The target was an N-acetyltransferase domain-containing protein from Xanthomonadaceae: MKMQLVTRATAIRGAVDLALRPEQPADIAWLQALYASTRSDELAPVPWPEASKRAFLQQQFALQRAHYQQHFEGGDFLIVQAKDLRIGRLYLHRAATQHTLVDISLLPDWRGQGIGSQLLAYAQAMAREAGCGLSLHVLHSNPAAQRLYVRHGFVTGMSNQTHLQMHWHFPEHRS

The starting design was a 63-residue minibinder with two helices: MFISETDPDFFEIQEKIIILMREIREVKKELDKDPSDELKEKFKELIKELDEVVEKLEEMTEQ

Here is the predicted structure of the unmutated complex.
Amino acid sequence: MKMQLVTRATAIRGAVDLALRPEQPADIAWLQALYASTRSDELAPVPWPEASKRAFLQQQFALQRAHYQQHFEGGDFLIVQAKDLRIGRLYLHRAATQHTLVDISLLPDWRGQGIGSQLLAYAQAMAREAGCGLSLHVLHSNPAAQRLYVRHGFVTGMSNQTHLQMHWHFPEHRS
Amino acid sequence: MFISETDPDFFEIQEKIIILMREIREVKKELDKDPSDELKEKFKELIKELDEVVEKLEEMTEQ
């Protein structure tokens, strides 16, 4: 059984042709830059020296990475590529009873082109093939991601001060 | 539940930092449009709160 690991590039057809491959140690610096690109606009108005902002982002990336590796051991930690360019990441944890979309992010220039929808559809297809649902957490302050998930059939679940849990299950034919 | 809702660890504090940064960005946008004393004070309060949360996170992650 080829159960849980993506060991080779996987192609996703669509408006943009994508490849997914496992991350490698050589990708870590690029992943740090991707992380920084997702936080830079939020950090820009903070009155810190630029060197402090860089150090902060490096620290935040390292903490997030350690947390993901610790809590989602055995997950699919994938680099998203278009035309041999690294453009984002997709982290998916495939458990037998419920899959979790751990993280999905794209470089700024690659957003707004339907790629998020393609990646989400991939994660939903994996859950469907496994016969289970797909869950995620999204920040209350991220309405664009929330809208994407709602468009793809996710429904809201439990909420805390910072995050909204959302769930999706493949349609059962009738009911 | 996979990471945050029942575990008040450093990752949850990290996420709180992101929320504060987003609030700061939004207040800054409004301040740039209408530089009222109330918005200036709110901005200062948010920066102070961010500094405090970051300091706590650094204390938790020290070896």
């Amino acid at each position: 059984m080829k159960m849980q690991l993506v060991t080779r590039a996987t192609a996703i057809r669509g408006a943009v042709d994508l490849a997914l491959r496992p991350e490698q140690p050589a990708d870590i610096a690029w992943l740090q830059a991707l992380y920084a690109s997702t936080r830079s606009d939020e950090l820009a108005p903070v009155p810190w020296p630029e060197a402090s902002k860089r150090a902060f982002l490096q620290q935040q990336f390292a903490l997030q990475r350690a947390h993901y590796q610790q809590h989602f051991e055995g997950g699919d930690f994938l680099i998203v590529q278009a035309k041999d360019l690294r453009i984002g990441r997709l982290y998916l944890h495939r458990a037998a009873t419920q899959h979790t979309l751990v993280d999905i992010s794209l470089l700024p220039d690659w957003r707004g082109q339907g790629i998020g929808s393609q990646l989400l559809a991939y994660a939903q297809a994996m859950a469907r093939e496994a016969g289970c649902g797909l869950s995620l957490h999204v920040l209350h302050s991220n309405p664009a991601a929330q809208r994407l998930y709602v468009r793809h059939g996710f429904v809201t679940g439990m909420s805390n001060q910072t995050h909204l849990q959302m769930h999706w299950h493949f349609p059962e034919h009738r009911s | 539940m996979f990471i945050s809702e029942t575990d008040p660890d450093f990752f949850e504090i990290q996420e709180k930092i992101i929320i504060l940064m987003r609030e700061i960005r939004e207040v800054k946008k409004e301040l740039d449009k209408d530089p009222s004393d109330e918005l200036k004070e709110k901005f200062k309060e948010l920066i102070k709160e961010l500094d405090e949360v970051v300091e706590k996170l650094e204390e938790m992650t020290e070896q």

The site included a target loop carrying Pro45, Val46, Pro47 and Trp48, flanked by helical stretches bearing Arg39, Glu42 and Leu43 on one side and Phe56 through His71 on the other. The target's Leu139 and Gln161 to His163 lay nearby. The binder's first helix ran across much of this surface, while its second met the loop, Phe56 and Leu63. All structures and binding outcomes here were computed, and none was measured.

## Mutant 1: Val54 to Phe

Engineered into the starting design, Val54 to Phe loosened predicted binding. Valine, on the binder's second helix, sat against the target's Trp48 and Phe56. Phenylalanine reached the same residues, but the binder shifted: its Glu15 gained a hydrogen bond to target Thr162, and its Gln14 lost packing against target Gln60. The ring was probably too bulky for this spot, and the edit was dropped.

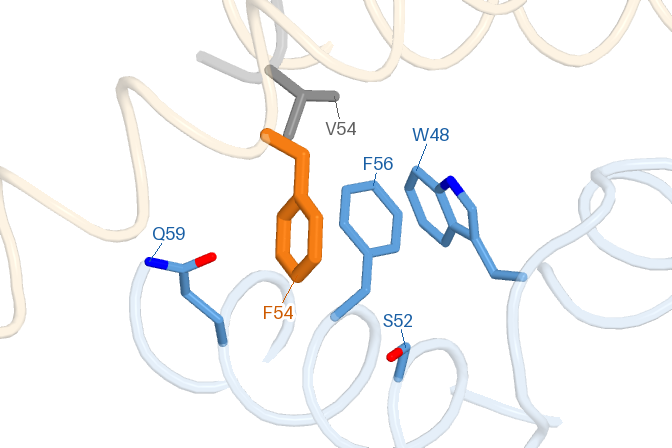
Val54 to Phe beside target Trp48 and Phe56, with the old side chain in gray, the new one in orange and target residues in blue. Here and below, any dashes link polar atoms that lie close in one sampled model; the text goes by what most predictions agree on, which may be fewer bonds.

## Mutant 2: Leu57 to Phe

Grafting Leu57 to Phe onto the starting design weakened its modelled grip. Leucine, further along the second helix, touched the target's Leu63. Phenylalanine kept that contact and added target Gln60, but the pose moved. A rigid ring may have fitted only by displacing the binder, so leucine stayed.

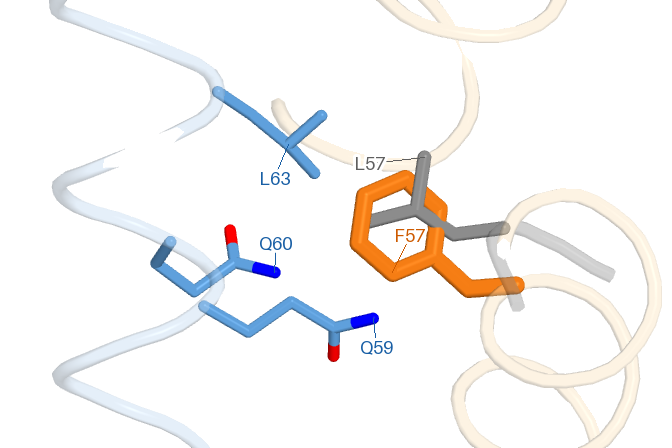
Leu57 to Phe beside target Gln59, Gln60 and Leu63.

## Mutant 3: Ile3 to Phe

The predicted consequence of Ile3 to Phe for complex formation was negligible. Neither side chain, in the binder's N-terminal loop, made steady contact with the target. The larger hydrophobic group apparently had nothing to bury itself against, and it was not kept.

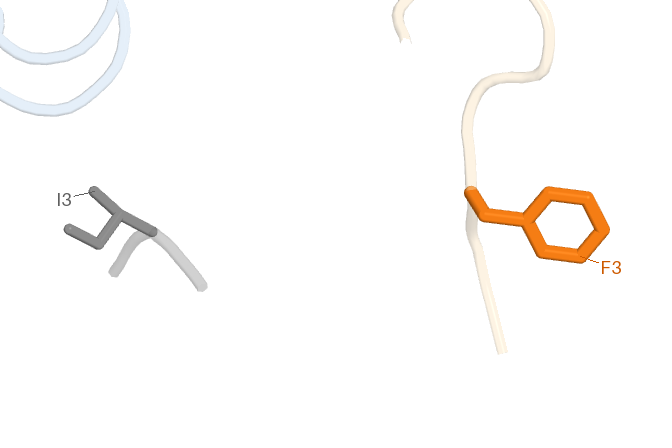
Ile3 to Phe, with the old binder laid onto the new pose and no target residue close enough to draw.

## Mutant 4: Ile47 to Phe

Introduced into the starting design, Ile47 to Phe sharply loosened predicted binding. Isoleucine, on the second helix, had rested on the target's Val46 and Pro47. The mutant could not be placed reliably on the target, so its contacts were unknown. A proline-rich loop has little freedom to make room, which may explain the cost of a large ring. Isoleucine was retained.

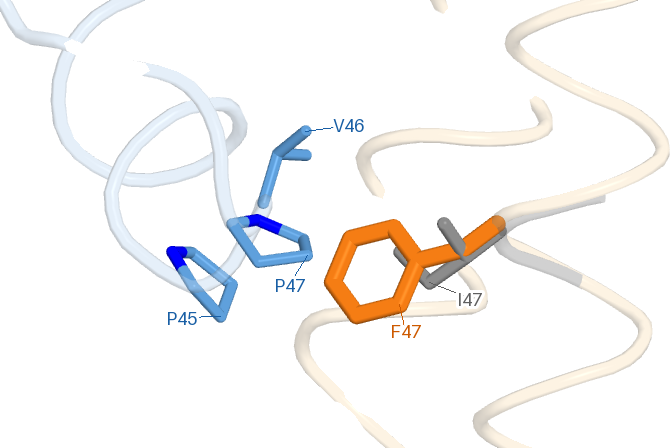
Ile47 to Phe, laid onto the earlier design's pose, beside target Pro45, Val46 and Pro47.

## Mutant 5: Ile24 to Thr

Grafting Ile24 to Thr left the computed grip about the same. Isoleucine, on the first helix, lay against the target's Pro45 and Val46, whereas the smaller, polar threonine held no lasting contact. Elsewhere, binder Glu15 picked up target Leu139. Either that compensated or the isoleucine contact had contributed little. The edit was set aside.

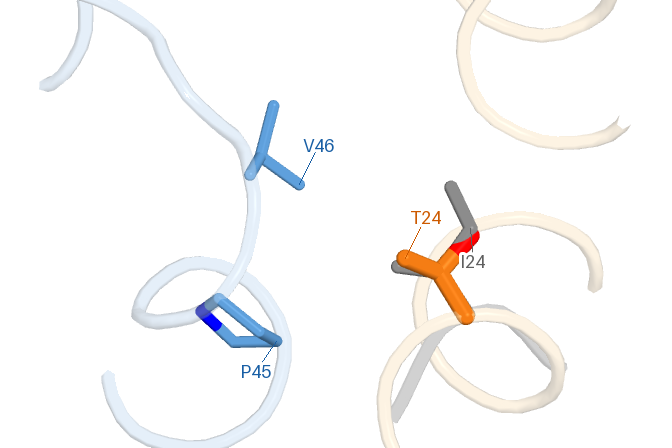
Ile24 to Thr beside target Pro45 and Val46.

## Mutant 6: Arg22 to Lys

For Arg22 to Lys, the predicted effect on the complex was minimal. Arginine, on the first helix, formed a salt bridge with target Glu42 and hydrogen bonds with target Ser141, while lying near the like charge of target Arg39. Lysine kept the salt bridge and the unfavorable neighbor but only packed against Ser141, and binder Met21 gained contact with Arg39. The hydrogen bonds therefore seemed dispensable. Arginine stayed.

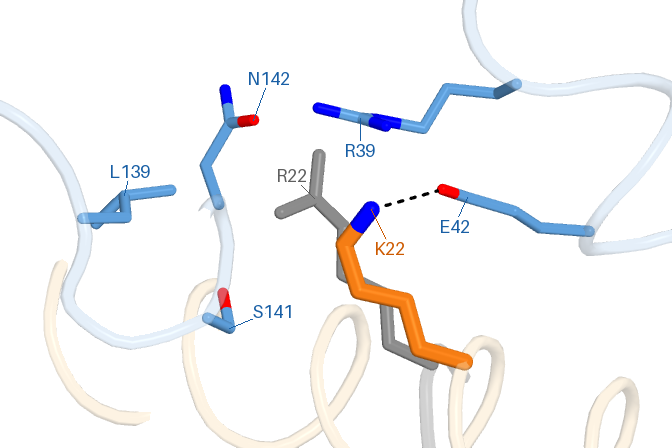
Arg22 to Lys beside target Arg39, Glu42 and Ser141.

## Mutant 7: Met21 to Leu and Leu50 to Tyr

Engineered together into the starting design, Met21 to Leu and Leu50 to Tyr greatly weakened predicted binding. Met21, on the first helix, had touched the target's Glu42, Leu43 and Phe56, and Leu50, on the second, had touched its Val46 and Trp48. No trustworthy pose emerged. Either edit could have disturbed this largely hydrophobic patch, and this mutant alone could not separate them. The pair was discarded.

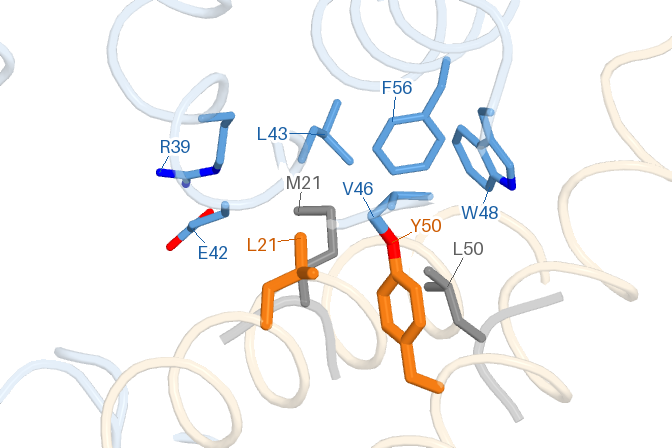
Met21 to Leu and Leu50 to Tyr beside target Glu42, Leu43, Val46, Trp48 and Phe56.

## Mutant 8: Lys28 to Val

Grafting Lys28 to Val loosened the modelled grip. Both residues, late in the first helix, touched the target's Pro45, so the contacts did not explain the loss. Valine branches at its beta carbon, suits helices less well and carries no charge, any of which might have mattered. Lysine was kept.

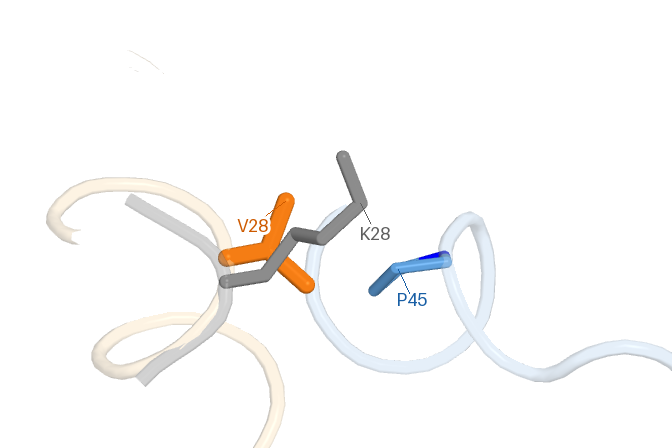
Lys28 to Val beside target Pro45.

## Mutant 9: Ile18 to Leu

Ile18 to Leu made little predicted difference to complex formation. Isoleucine, midway along the first helix, touched target Arg39, while leucine met target Thr162 in a shifted pose. Binder Glu15 also reached Thr162, but binder Gln14 lost its packing and backbone hydrogen bond with target Gln60, and binder Arg22 lost packing against target Glu42. The exchanges appeared to balance, and the edit was not adopted.

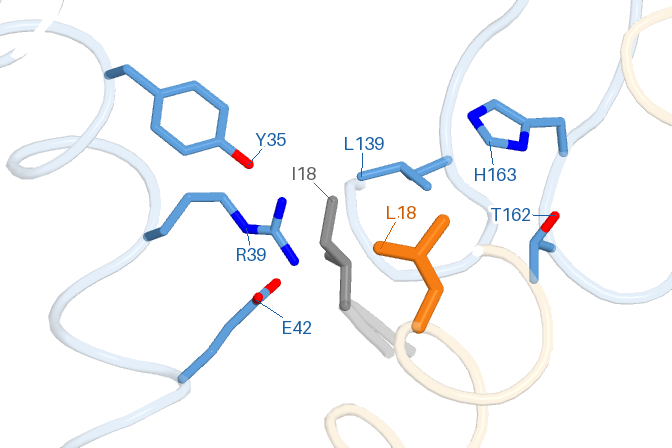
Ile18 to Leu beside target Arg39, Leu139 and Thr162.

## Mutant 10: Met21 to Leu

Engineered alone into the starting design, Met21 to Leu tightened predicted binding. Where methionine had spread across the target's Glu42, Leu43 and Phe56, leucine concentrated on Leu43, and the binder moved. Its Phe43 now met target Pro47, and its Glu15 traded target His163 for Thr162, while its Gln14 lost packing and a backbone hydrogen bond with target Gln60.

The shorter, branched side chain may have let the helices seat better against the loop. The result also pointed to Leu50 to Tyr, alone or in combination, as the problem in mutant 7. This became the best design so far.

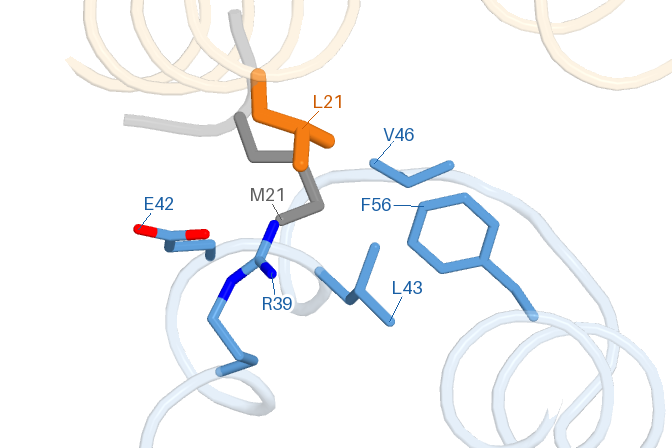
Met21 to Leu beside target Glu42, Leu43 and Phe56.

## Mutant 11: Lys28 to Ile

Grafting Lys28 to Ile onto the best design so far severely loosened its predicted grip. Isoleucine still touched target Pro45, but the pose changed. Binder Ile18 gained contact with target Arg39, and binder Arg22 formed a salt bridge with target Glu42. However, the binder's Asp51 and Val54 both lost target Trp48, and its Glu15 stopped packing on target Thr162. Taken with the valine result, this suggested that an uncharged, beta-branched residue suited position 28 poorly. Lysine remained.

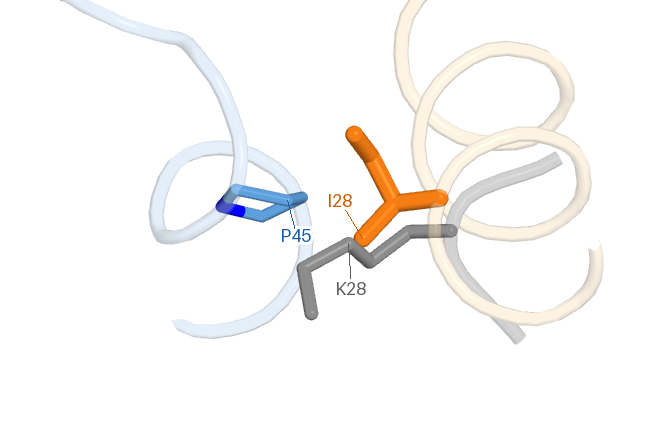
Lys28 to Ile beside target Pro45.

## Mutant 12: Glu15 to His

The computed consequence of Glu15 to His was essentially no change in binding. Glutamate, on the first helix, packed against target Thr162 and hydrogen-bonded to it. Histidine gave up the bond but touched both Thr162 and target Gln161. This polar patch seemed to accept either side chain, and glutamate was left in place.

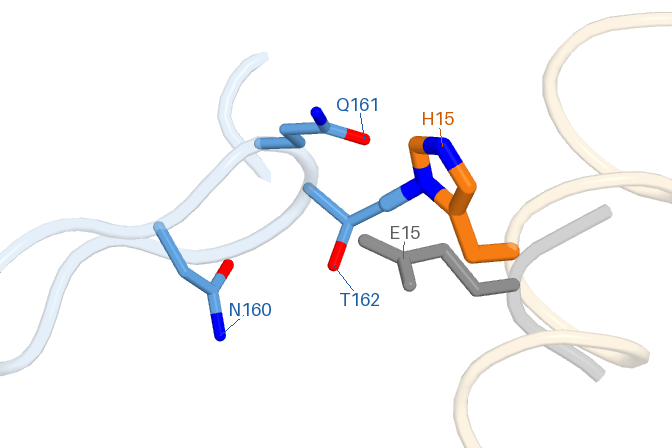
Glu15 to His beside target Gln161 and Thr162.

## Mutant 13: Phe10 to Tyr and Leu57 to Met

Engineered into the best design so far, Phe10 to Tyr and Leu57 to Met strengthened predicted binding. Phe10, early in the first helix, had touched only target Leu63, and tyrosine extended this to the target's Gln64 and His67. Leu57 had touched the target's Gln59 and Leu63, and methionine added its Phe56 and Gln60.

Tyrosine's hydroxyl plausibly suited the polar surroundings of Leu63, while flexible methionine could follow a surface that phenylalanine had apparently fitted poorly. Neither edit was tested alone, so the credit belonged to the pair. Both were carried forward with Leu21 as the best design so far.

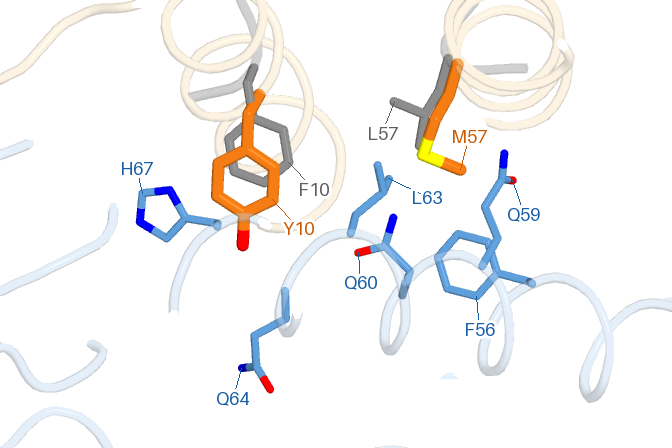
Phe10 to Tyr and Leu57 to Met beside target Phe56, Gln59, Gln60, Leu63, Gln64 and His67.

## Mutant 14: Asp51 to Glu

Grafting Asp51 to Glu onto the best design so far left its expected grip much as it was. Both acids, on the second helix, hydrogen-bonded to target Trp48, and the longer glutamate also packed against it. Binder Val54 lost that tryptophan, while binder Phe2 gained target Val102. The extra length seemed merely to redistribute contacts, so aspartate stayed.

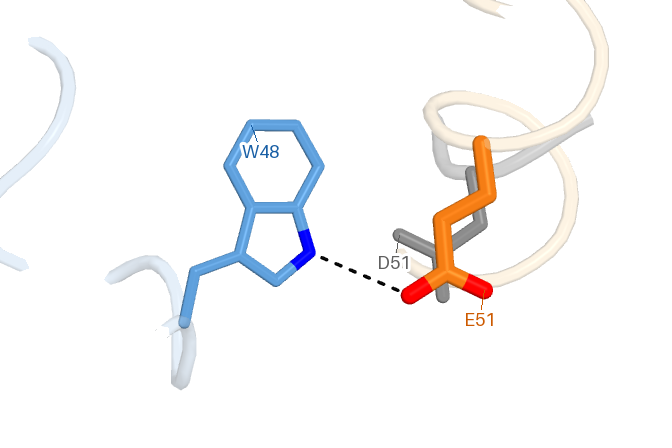
Asp51 to Glu beside target Trp48.

## Mutant 15: Ile3 to Phe

Tried on the best design so far, Ile3 to Phe had no appreciable predicted effect on the complex. As before, neither residue in this binder loop engaged the target consistently. The edit was again left out.

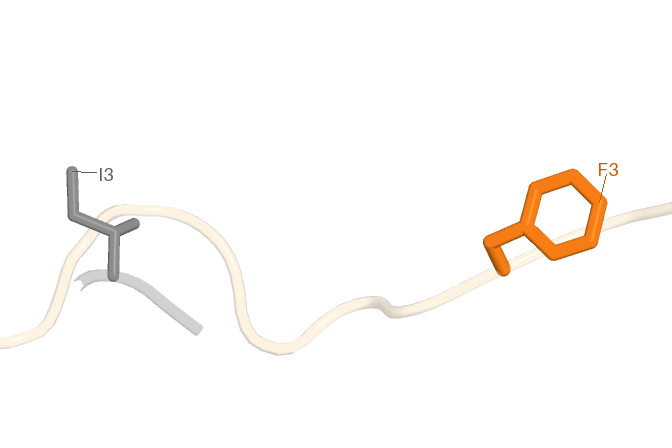
Ile3 to Phe, with the old binder overlaid on the new pose and no target residue near enough to show.

## Mutant 16: Thr6 to Gln

Built into the best design so far, Thr6 to Gln roughly preserved predicted binding. At the start of the first helix, threonine grazed target Gln70 and glutamine brushed target His71. Binder Phe11 lost contact with target His67. The position seemed too peripheral to matter much, and threonine was retained.

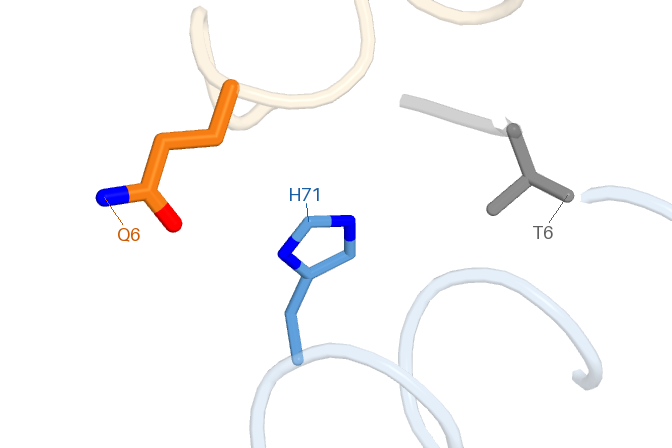
Thr6 to Gln beside target His71, with the old binder laid onto the new pose.

## Mutant 17: Arg22 to Lys

Grafting Arg22 to Lys onto the best design so far hardly altered its modelled grip. In this pose, arginine no longer paired with target Glu42 and only skimmed target Gln161. Lysine made no stable contact at all. There was apparently little to lose, and the edit was not kept.

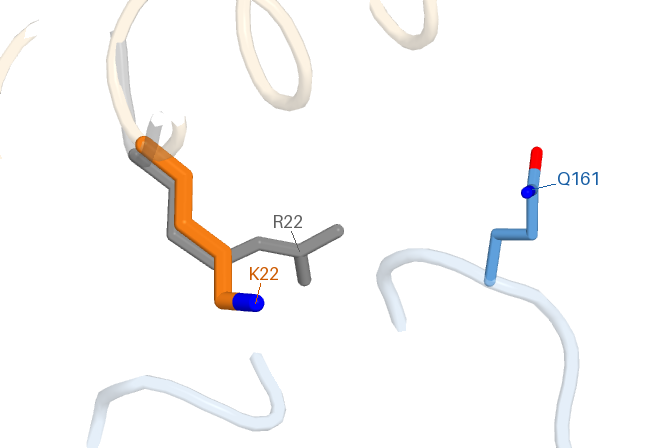
Arg22 to Lys beside target Gln161.

## Mutant 18: Asp7 to Gly

For Asp7 to Gly, predicted complex formation was about the same. Aspartate, near the start of the first helix, leaned on target His71, and removing the side chain removed that contact. It probably contributed little, and the design was left as it stood.

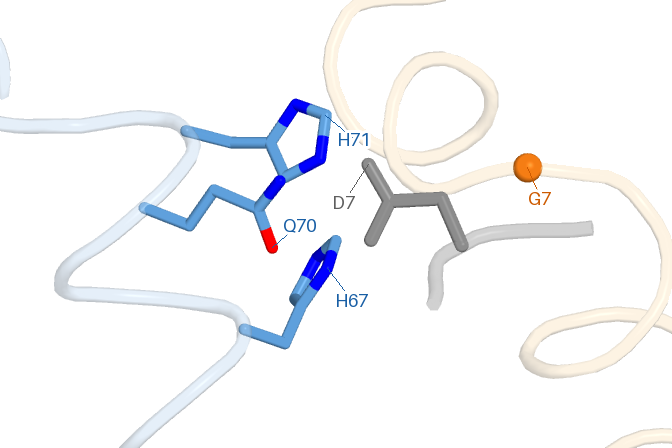
Asp7 to Gly near target His67, Gln70 and His71.

## The final design

The overall best was mutant 13, carrying Phe10 to Tyr, Met21 to Leu and Leu57 to Met. It was predicted to bind far better than the starting design, with a confidently modelled interface.

Its sequence was: MFISETDPDYFEIQEKIIILLREIREVKKELDKDPSDELKEKFKELIKELDEVVEKMEEMTEQ

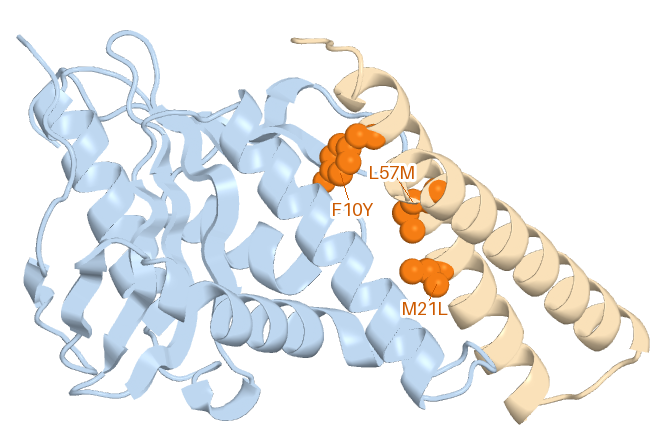
The whole final complex, with the target in pale blue, the binder in pale orange and the side chains that differ from the start as orange spheres.

## What the target wanted

The predictions favored compact aliphatic side chains against the target's loop and its hydrophobic neighbors. On the binder, these were Leu21 on target Leu43, Ile47 on Val46 and Pro47, Leu50 on Val46 and Trp48, and Val54 on Trp48 and Phe56. Either acid at binder position 51 supplied a hydrogen bond to target Trp48. Around target Leu63, the favored combination was a polar aromatic, Tyr10, with a flexible hydrophobe, Met57. Beside target Pro45, the long, charged Lys28 was preferred.

The predictions argued against phenylalanine at binder positions 47, 54 and 57, against valine or isoleucine at 28, and probably against tyrosine at 50. Binder positions 3, 6, 7, 15, 18, 22 and 24 tolerated the substitutions tried without clear gain. Overall, the models favored a close fit from the target's Leu43 through its loop to Leu63 over added bulk there.